Engineer: The target is an AA1-like domain-containing protein.

Target sequence: MAPPSARANLLVGAVLSLAALSHCEPVSGNLYLVPMEPTTDPTNHIGCLDATGRLTLDDCATFTWEAEAWSGGNLVSAATGNCTVNDENQPTNKDAVYGGDVHALFCSQDTAPDTQFYTINGLDGRLCQGNLRCAWDIPITGKPAPGAQVPVWPFMWGSQQMGVPEGHTQVALFLQ

Starting minibinder: GEIEGTWDVTLRYENKDTGEEFVVVARFYLENEKDLNKVNEYIEKEMGHPDYDVEVIRMDKIS

Here is the predicted structure of the unmutated complex.
Amino acid sequence: MAPPSARANLLVGAVLSLAALSHCEPVSGNLYLVPMEPTTDPTNHIGCLDATGRLTLDDCATFTWEAEAWSGGNLVSAATGNCTVNDENQPTNKDAVYGGDVHALFCSQDTAPDTQFYTINGLDGRLCQGNLRCAWDIPITGKPAPGAQVPVWPFMWGSQQMGVPEGHTQVALFLQ
Amino acid sequence: GEIEGTWDVTLRYENKDTGEEFVVVARFYLENEKDLNKVNEYIEKEMGHPDYDVEVIRMDKIS
């Protein structure tokens, strides 16, 4: 029996159990970047996030994520503070079709909470932000050079963008 | 973890005018990573309403 793709007329329910509203304990770890092609292997790390939310080869910072009852959750860098993809002072993804409205992931002491972060339960701490944005975009192929600090953008799906630009890599983030 | 399987996607609807909000849980079968895009398109096109903002707040693998 061939598994169907996501179906437009699959079940839609308005039932949320009280257990689904329970507060979960915070999860802490490093955020590792994993290439999504040819397959997403959560152990195939090309680097990790530093304290400010940049891709680095090995200067991995500690992050904490805590679920909220009626929203996603807040991602916090232990050394700096709240993380966001909405800091207008951060570079945009100029190579991408939708990149002009997308700012690099950034964590700082002055950053307001961004409550739309969540991990996918059942996928080893895979990090998403916003509406099913569970893929990220980096402007390099392979691993970063030692000492490099590489911006990480959320990947924006759309009718005009089904992959990352040439010279970029589509990655997943895993909180481990 | 493999993406293939049955997932519950929790959606928060917030009325743009009144701020009224409610939660819907929708169940999807995903075969691969690209199906996340198809589900997001389905949510936008088939589960949207012009008076509401729709926000994914949780995703749970059921099987």

All structures and binding outcomes here come from computational prediction, not measurement.

What does E55K do? Binder Glu55, in strand 3, lies against target Gln116 and hydrogen-bonds to it.

Analyst: Predicted affinity rises sharply, making this the current lead. Lys55 still touches target Gln116 without the hydrogen bond, and binder Ile57 gains contact with target Gly72. The site may prefer a positive charge to a negative one, though the contacts alone don't explain so large a gain.

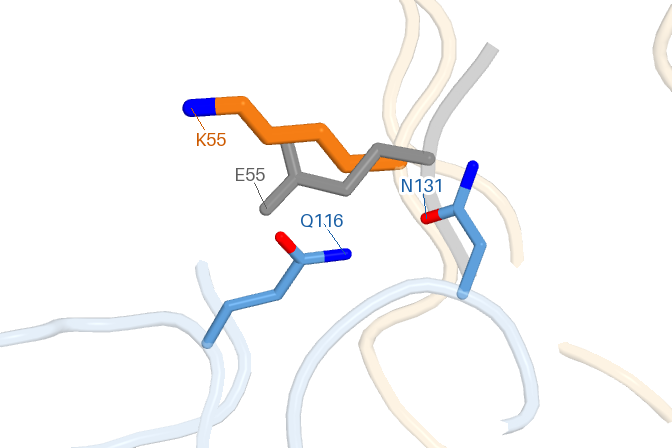
E55K beside target Gln116 and Asn131, with the old side chain gray, the new one orange and target residues blue. Only one of the repeated predictions is pictured each time, with dashes for its possible hydrogen bonds; some don't hold up in repeat predictions, and the text doesn't count them.

Engineer: How about R12E? In strand 1, binder Arg12 hydrogen-bonds to the backbone of target Trp70.

Analyst: Predicted affinity falls, so Arg12 stays. Glu12 rests against target Ser71 instead. Glutamate cannot donate a hydrogen bond to a backbone carbonyl, and losing hold of Trp70 probably accounts for the cost.

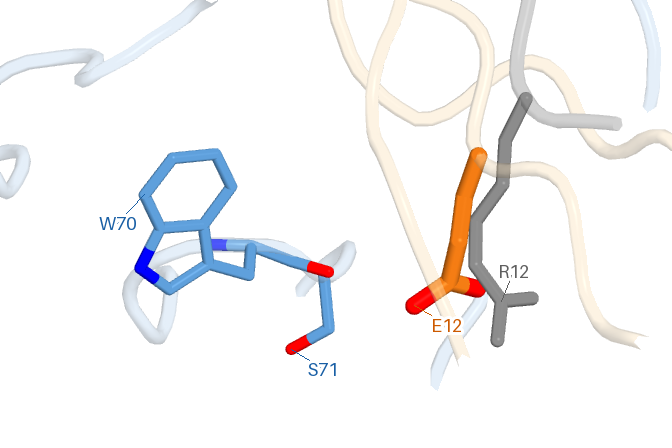
R12E with target Trp70 and Ser71.

Engineer: And R27Q+K38M? Binder Arg27 in strand 2 contacts target Leu11, while Lys38 in helix 1 has no consistent partner.

Analyst: There is a steep fall in predicted affinity, and the binder can no longer be placed reliably. Shorter glutamine might lose the Leu11 contact, but the edits' effects can't be separated. Neither is kept.

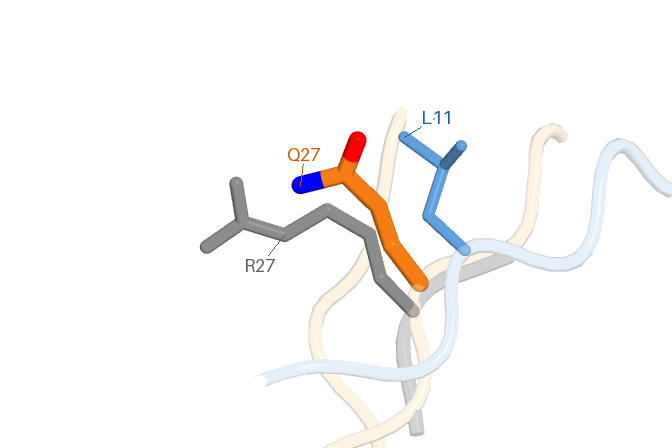
R27Q with target Leu11.

Engineer: E31W changes a binder loop residue that makes no lasting contact with the target. What happens?

Analyst: Predicted affinity falls far below that of the current lead, and the binding arrangement becomes uncertain. No lost contact explains it. Trading a charge for a large aromatic ring may disfavor the loop's shape.

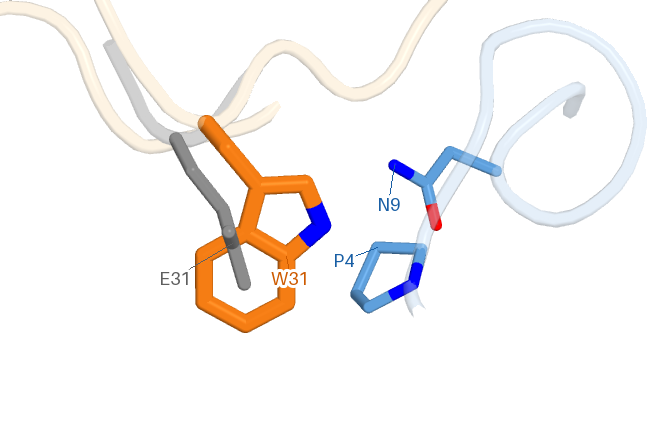
E31W laid onto the earlier design's pose, with target Pro4 and Asn9.

Engineer: What about V56I+I57V in strand 3? Binder Val56 has backbone hydrogen bonds with target Gln116 and Asn131 and nestles among Tyr118, Asn131 and Leu132. Binder Ile57 meets target Ser71 and Gly72.

Analyst: Predicted affinity falls heavily, leaving no dependable model of the complex, and both edits are dropped. One adds a carbon and the other removes one, which suggests a tight fit along this strand, though either could be responsible.

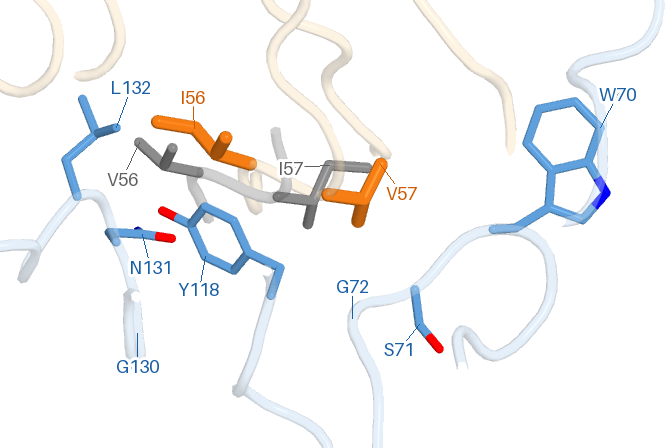
V56I+I57V with target Trp70, Ser71, Gly72, Tyr118, Asn131 and Leu132.

Engineer: How does I57L fare, at that same contact with target Ser71 and Gly72?

Analyst: Predicted affinity holds about level, so the current lead stands. Leu57 keeps only Ser71, and the binder shifts. Its Val25 gains a backbone hydrogen bond with target Val15 and its Ala26 meets target Ala14, while its Met59 leaves target Ile120. These gains and losses may cancel.

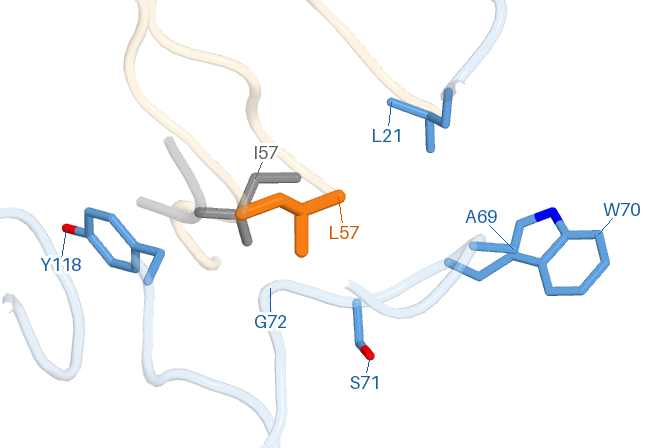
I57L with target Trp70, Ser71, Gly72 and Tyr118.

Engineer: What comes of E2K+V23L? Binder Glu2, in a loop, grazes target Thr39 and Leu123, and binder Val23 in strand 2 leans on target Trp70.

Analyst: Predicted affinity rises, and this design becomes the current lead. Lys2 only brushes target Gly122 and Leu123, Leu23 stays on Trp70, and binder Gly1 gains a backbone hydrogen bond to target Asp124. Leucine may cover the indole ring better, and lysine may suit the nearby aspartate, but neither edit can be credited alone.

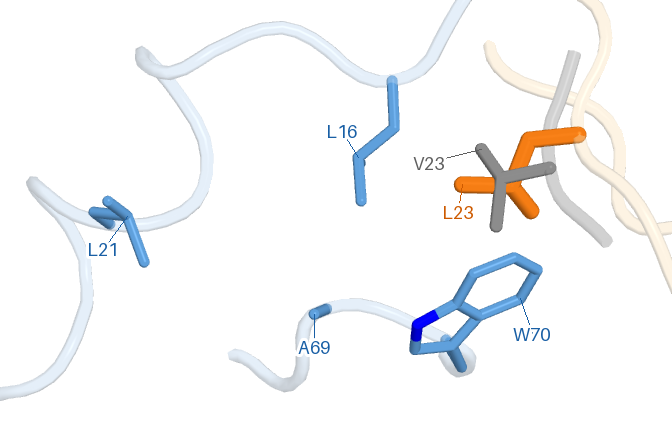
V23L with target Leu16, Leu21, Ala69 and Trp70.

Engineer: Binder Ile57 now touches target Trp70, Ser71 and Gly72. What does I57E do?

Analyst: It brings a large fall in predicted affinity, with no clear placement for the binder. Since leucine is tolerated here, the likely trouble is replacing a nonpolar contact with a carboxylate, which is costly to pull out of water.

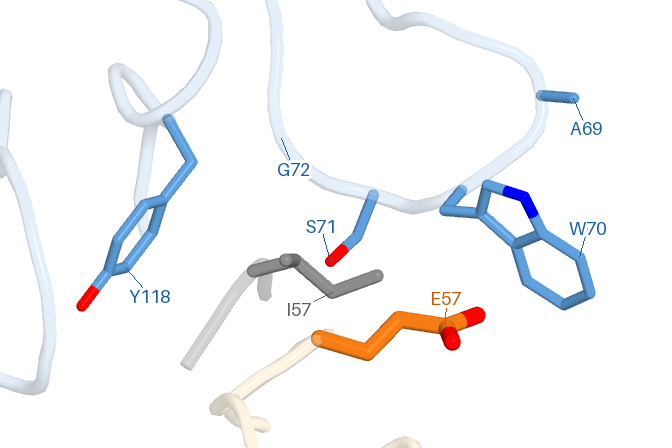
I57E with target Trp70, Ser71, Gly72 and Tyr118.

Engineer: And W7Y? Binder Trp7 in strand 1 sits against target Ile120 and Leu123.

Analyst: Predicted affinity rises greatly, so Tyr7 joins the current lead. It retains only Ile120, but binder Lys34, Met59 and Asp60 gain contacts with target Trp157, Tyr118 and Asn121, respectively. Binder Ile57 loses target Gly72. The smaller ring plausibly lets other parts of the interface settle closer.

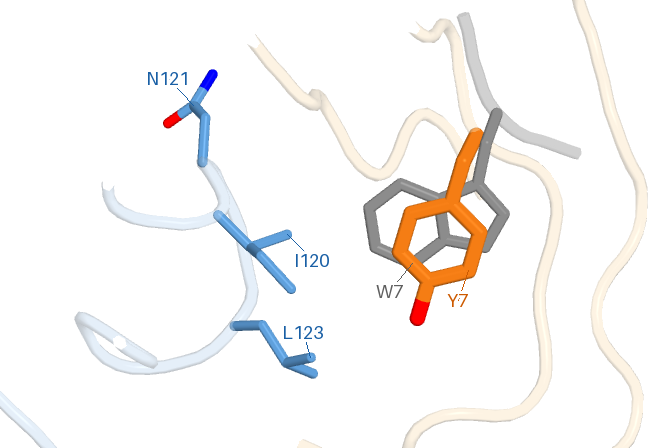
W7Y with target Ile120, Asn121 and Leu123.

Engineer: In helix 1, binder Lys34 lies along target Trp157 and Met162. What follows from K34M?

Analyst: Predicted affinity falls steeply, and the modelled complex becomes unreliable, so Lys34 remains. Methionine offers a similarly long, flexible chain, which suggests that the charge matters, perhaps through attraction to the tryptophan ring.

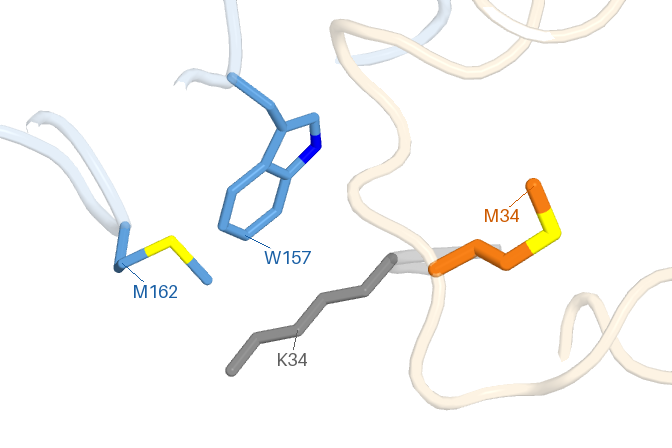
K34M laid onto the earlier design's pose, with target Trp157 and Met162.

Engineer: What about N40L+R58H? Binder Asn40 in helix 1 contacts target Asn131 and Leu132, and binder Arg58 in strand 3 skims target Ser22 and Tyr118.

Analyst: Predicted affinity is essentially unchanged, and neither edit carries forward. His58 hydrogen-bonds to the backbone of target Glu68 and Ser71 and touches Ala69, while Leu40 keeps only Asn131. Binder Val9 loses target Leu132, and binder Val56 loses its backbone bond to target Gln116. The new bonds may merely offset those losses.

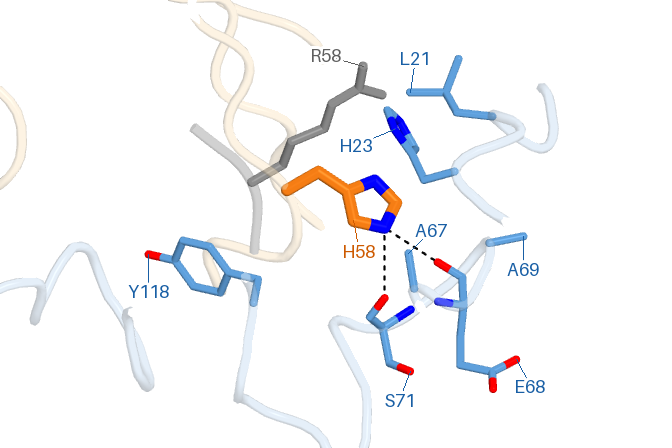
R58H with target Glu68, Ala69, Ser71 and Tyr118.

Engineer: How does V25L+I57W compare? Binder Val25 in strand 2 just reaches target Val15, and binder Ile57 rests on target Trp70 and Ser71.

Analyst: With this pair, predicted affinity falls, so the current lead holds. Leu25 grazes target Leu16. Trp57 keeps the old contacts and adds hydrogen bonds to the backbone of target Glu68, Ala69 and Ser71. The binder moves, bringing its Arg12 against Trp70 but breaking the backbone bond from its Val56 to target Gln116. Added bulk from either edit may displace strand 3.

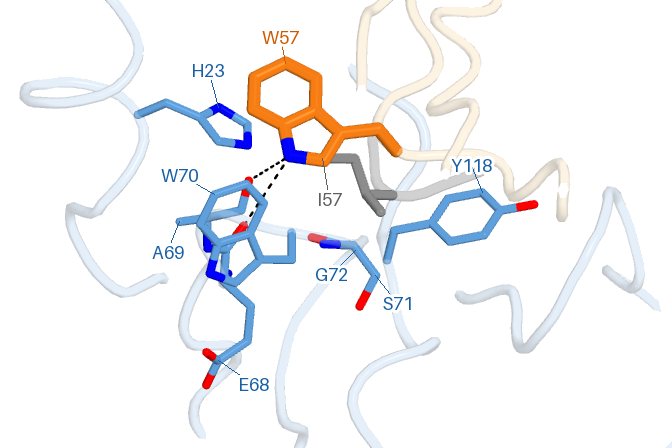
I57W with target Glu68, Ala69, Trp70 and Ser71.

Engineer: What does L23M do where binder Leu23 meets target Trp70?

Analyst: Predicted affinity falls a long way, and the binder's position is left in doubt. Leu23 stays. Both valine and leucine support this contact, so a compact, branched side chain may suit it better than flexible methionine, though the size of the loss is hard to explain.

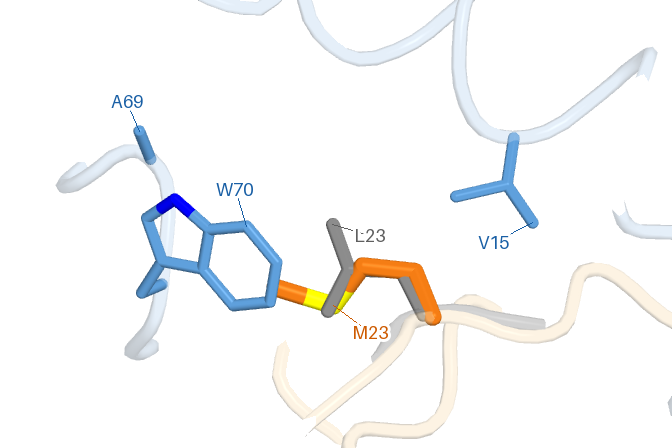
L23M laid onto the earlier design's pose, with target Val15, Ala69 and Trp70.

Engineer: And R12W, replacing the binder arginine that hydrogen-bonds to the backbone of target Trp70?

Analyst: Predicted affinity hardly moves, and Arg12 is retained. Trp12 lies against Trp70, the binder repositions, and its Ile57 regains target Gly72. Aromatic contact seems able to stand in for the hydrogen bond, whereas glutamate provides neither.

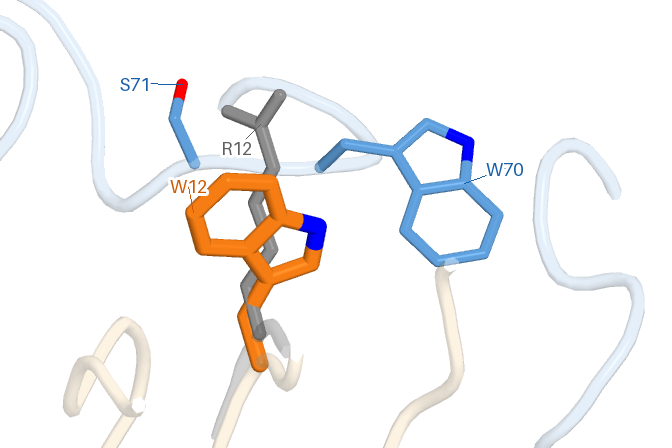
R12W with target Trp70 and Ser71.

Engineer: What happens with E33W+I57V? Binder Glu33 in helix 1 touches target Met36 and forms a salt bridge with target Arg126. Binder Ile57 contacts target Trp70 and Ser71.

Analyst: Predicted affinity falls sharply, with no trustworthy bound structure, and the pair is set aside. Tryptophan cannot form the salt bridge, a plausible cause. However, I57V also appears in the earlier design with V56I, so it could contribute to both losses.

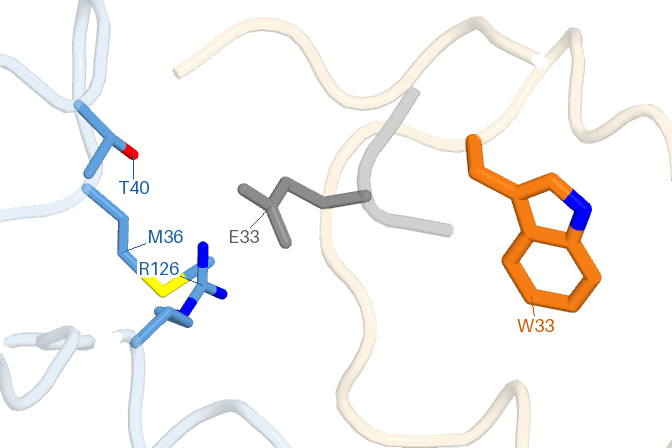
E33W laid onto the earlier design's pose, with target Met36, Thr40 and Arg126.

Engineer: How about V9E? Binder Val9 in strand 1 sits against target Leu132.

Analyst: The fall in predicted affinity is large. Glu9 scarcely reaches Leu132, and binder Asn40 loses both target Asn131 and Leu132. A charge beside this leucine probably disrupts the surrounding nonpolar contacts.

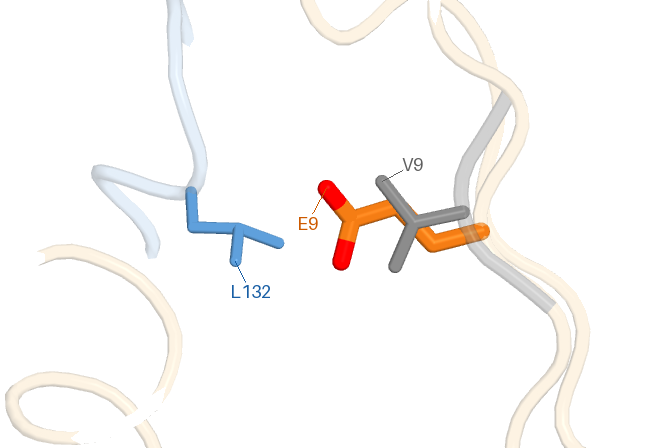
V9E with target Leu132.

Engineer: Which design comes out best overall?

Analyst: The one carrying E2K+W7Y+V23L+E55K, with predicted affinity far above that of the start.

Its sequence: GKIEGTYDVTLRYENKDTGEEFLVVARFYLENEKDLNKVNEYIEKEMGHPDYDVKVIRMDKIS

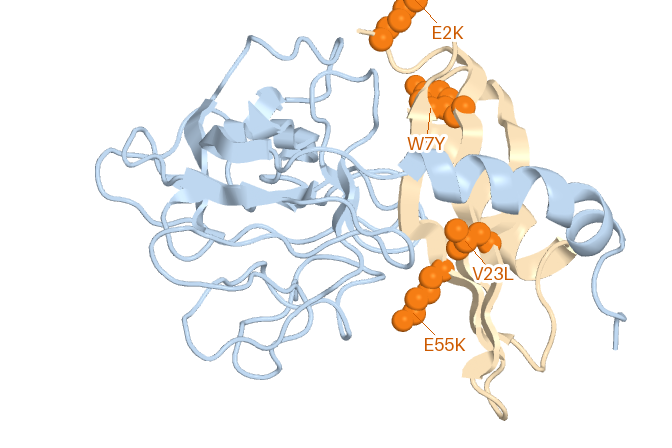
The whole final complex, with the target pale blue, the binder pale orange and side chains that differ from the start as orange spheres.

Engineer: What does this target want from a binder?

Analyst: The predictions favor a strand 3 held by backbone hydrogen bonds: binder Val54 and Val56 to target Asn131, Val56 also to target Gln116, and binder Met59 and Lys61 to target Asn121. Around it, nonpolar binder residues Val9, Val39, Val56 and Met59 cover target Leu132.

They favor tyrosine over tryptophan at binder position 7, against target Ile120, and lysine over glutamate at 55, beside target Gln116. Near target Trp70, they prefer a branched nonpolar residue at binder position 23, isoleucine or leucine at 57, and arginine or tryptophan at 12. On the binder's helix, they support keeping Lys34 against target Trp157 and, less certainly, Glu33 paired with target Arg126. The benefit of E2K+V23L is predicted only for the pair.

They argue against glutamate at binder positions 9, 12 and 57, methionine at 23 and 34, and tryptophan at 31. Designs with extra hydrogen bonds to the target backbone around Glu68 bring no predicted gain and give up contacts elsewhere, so the predictions favor preserving the existing fit along strand 3.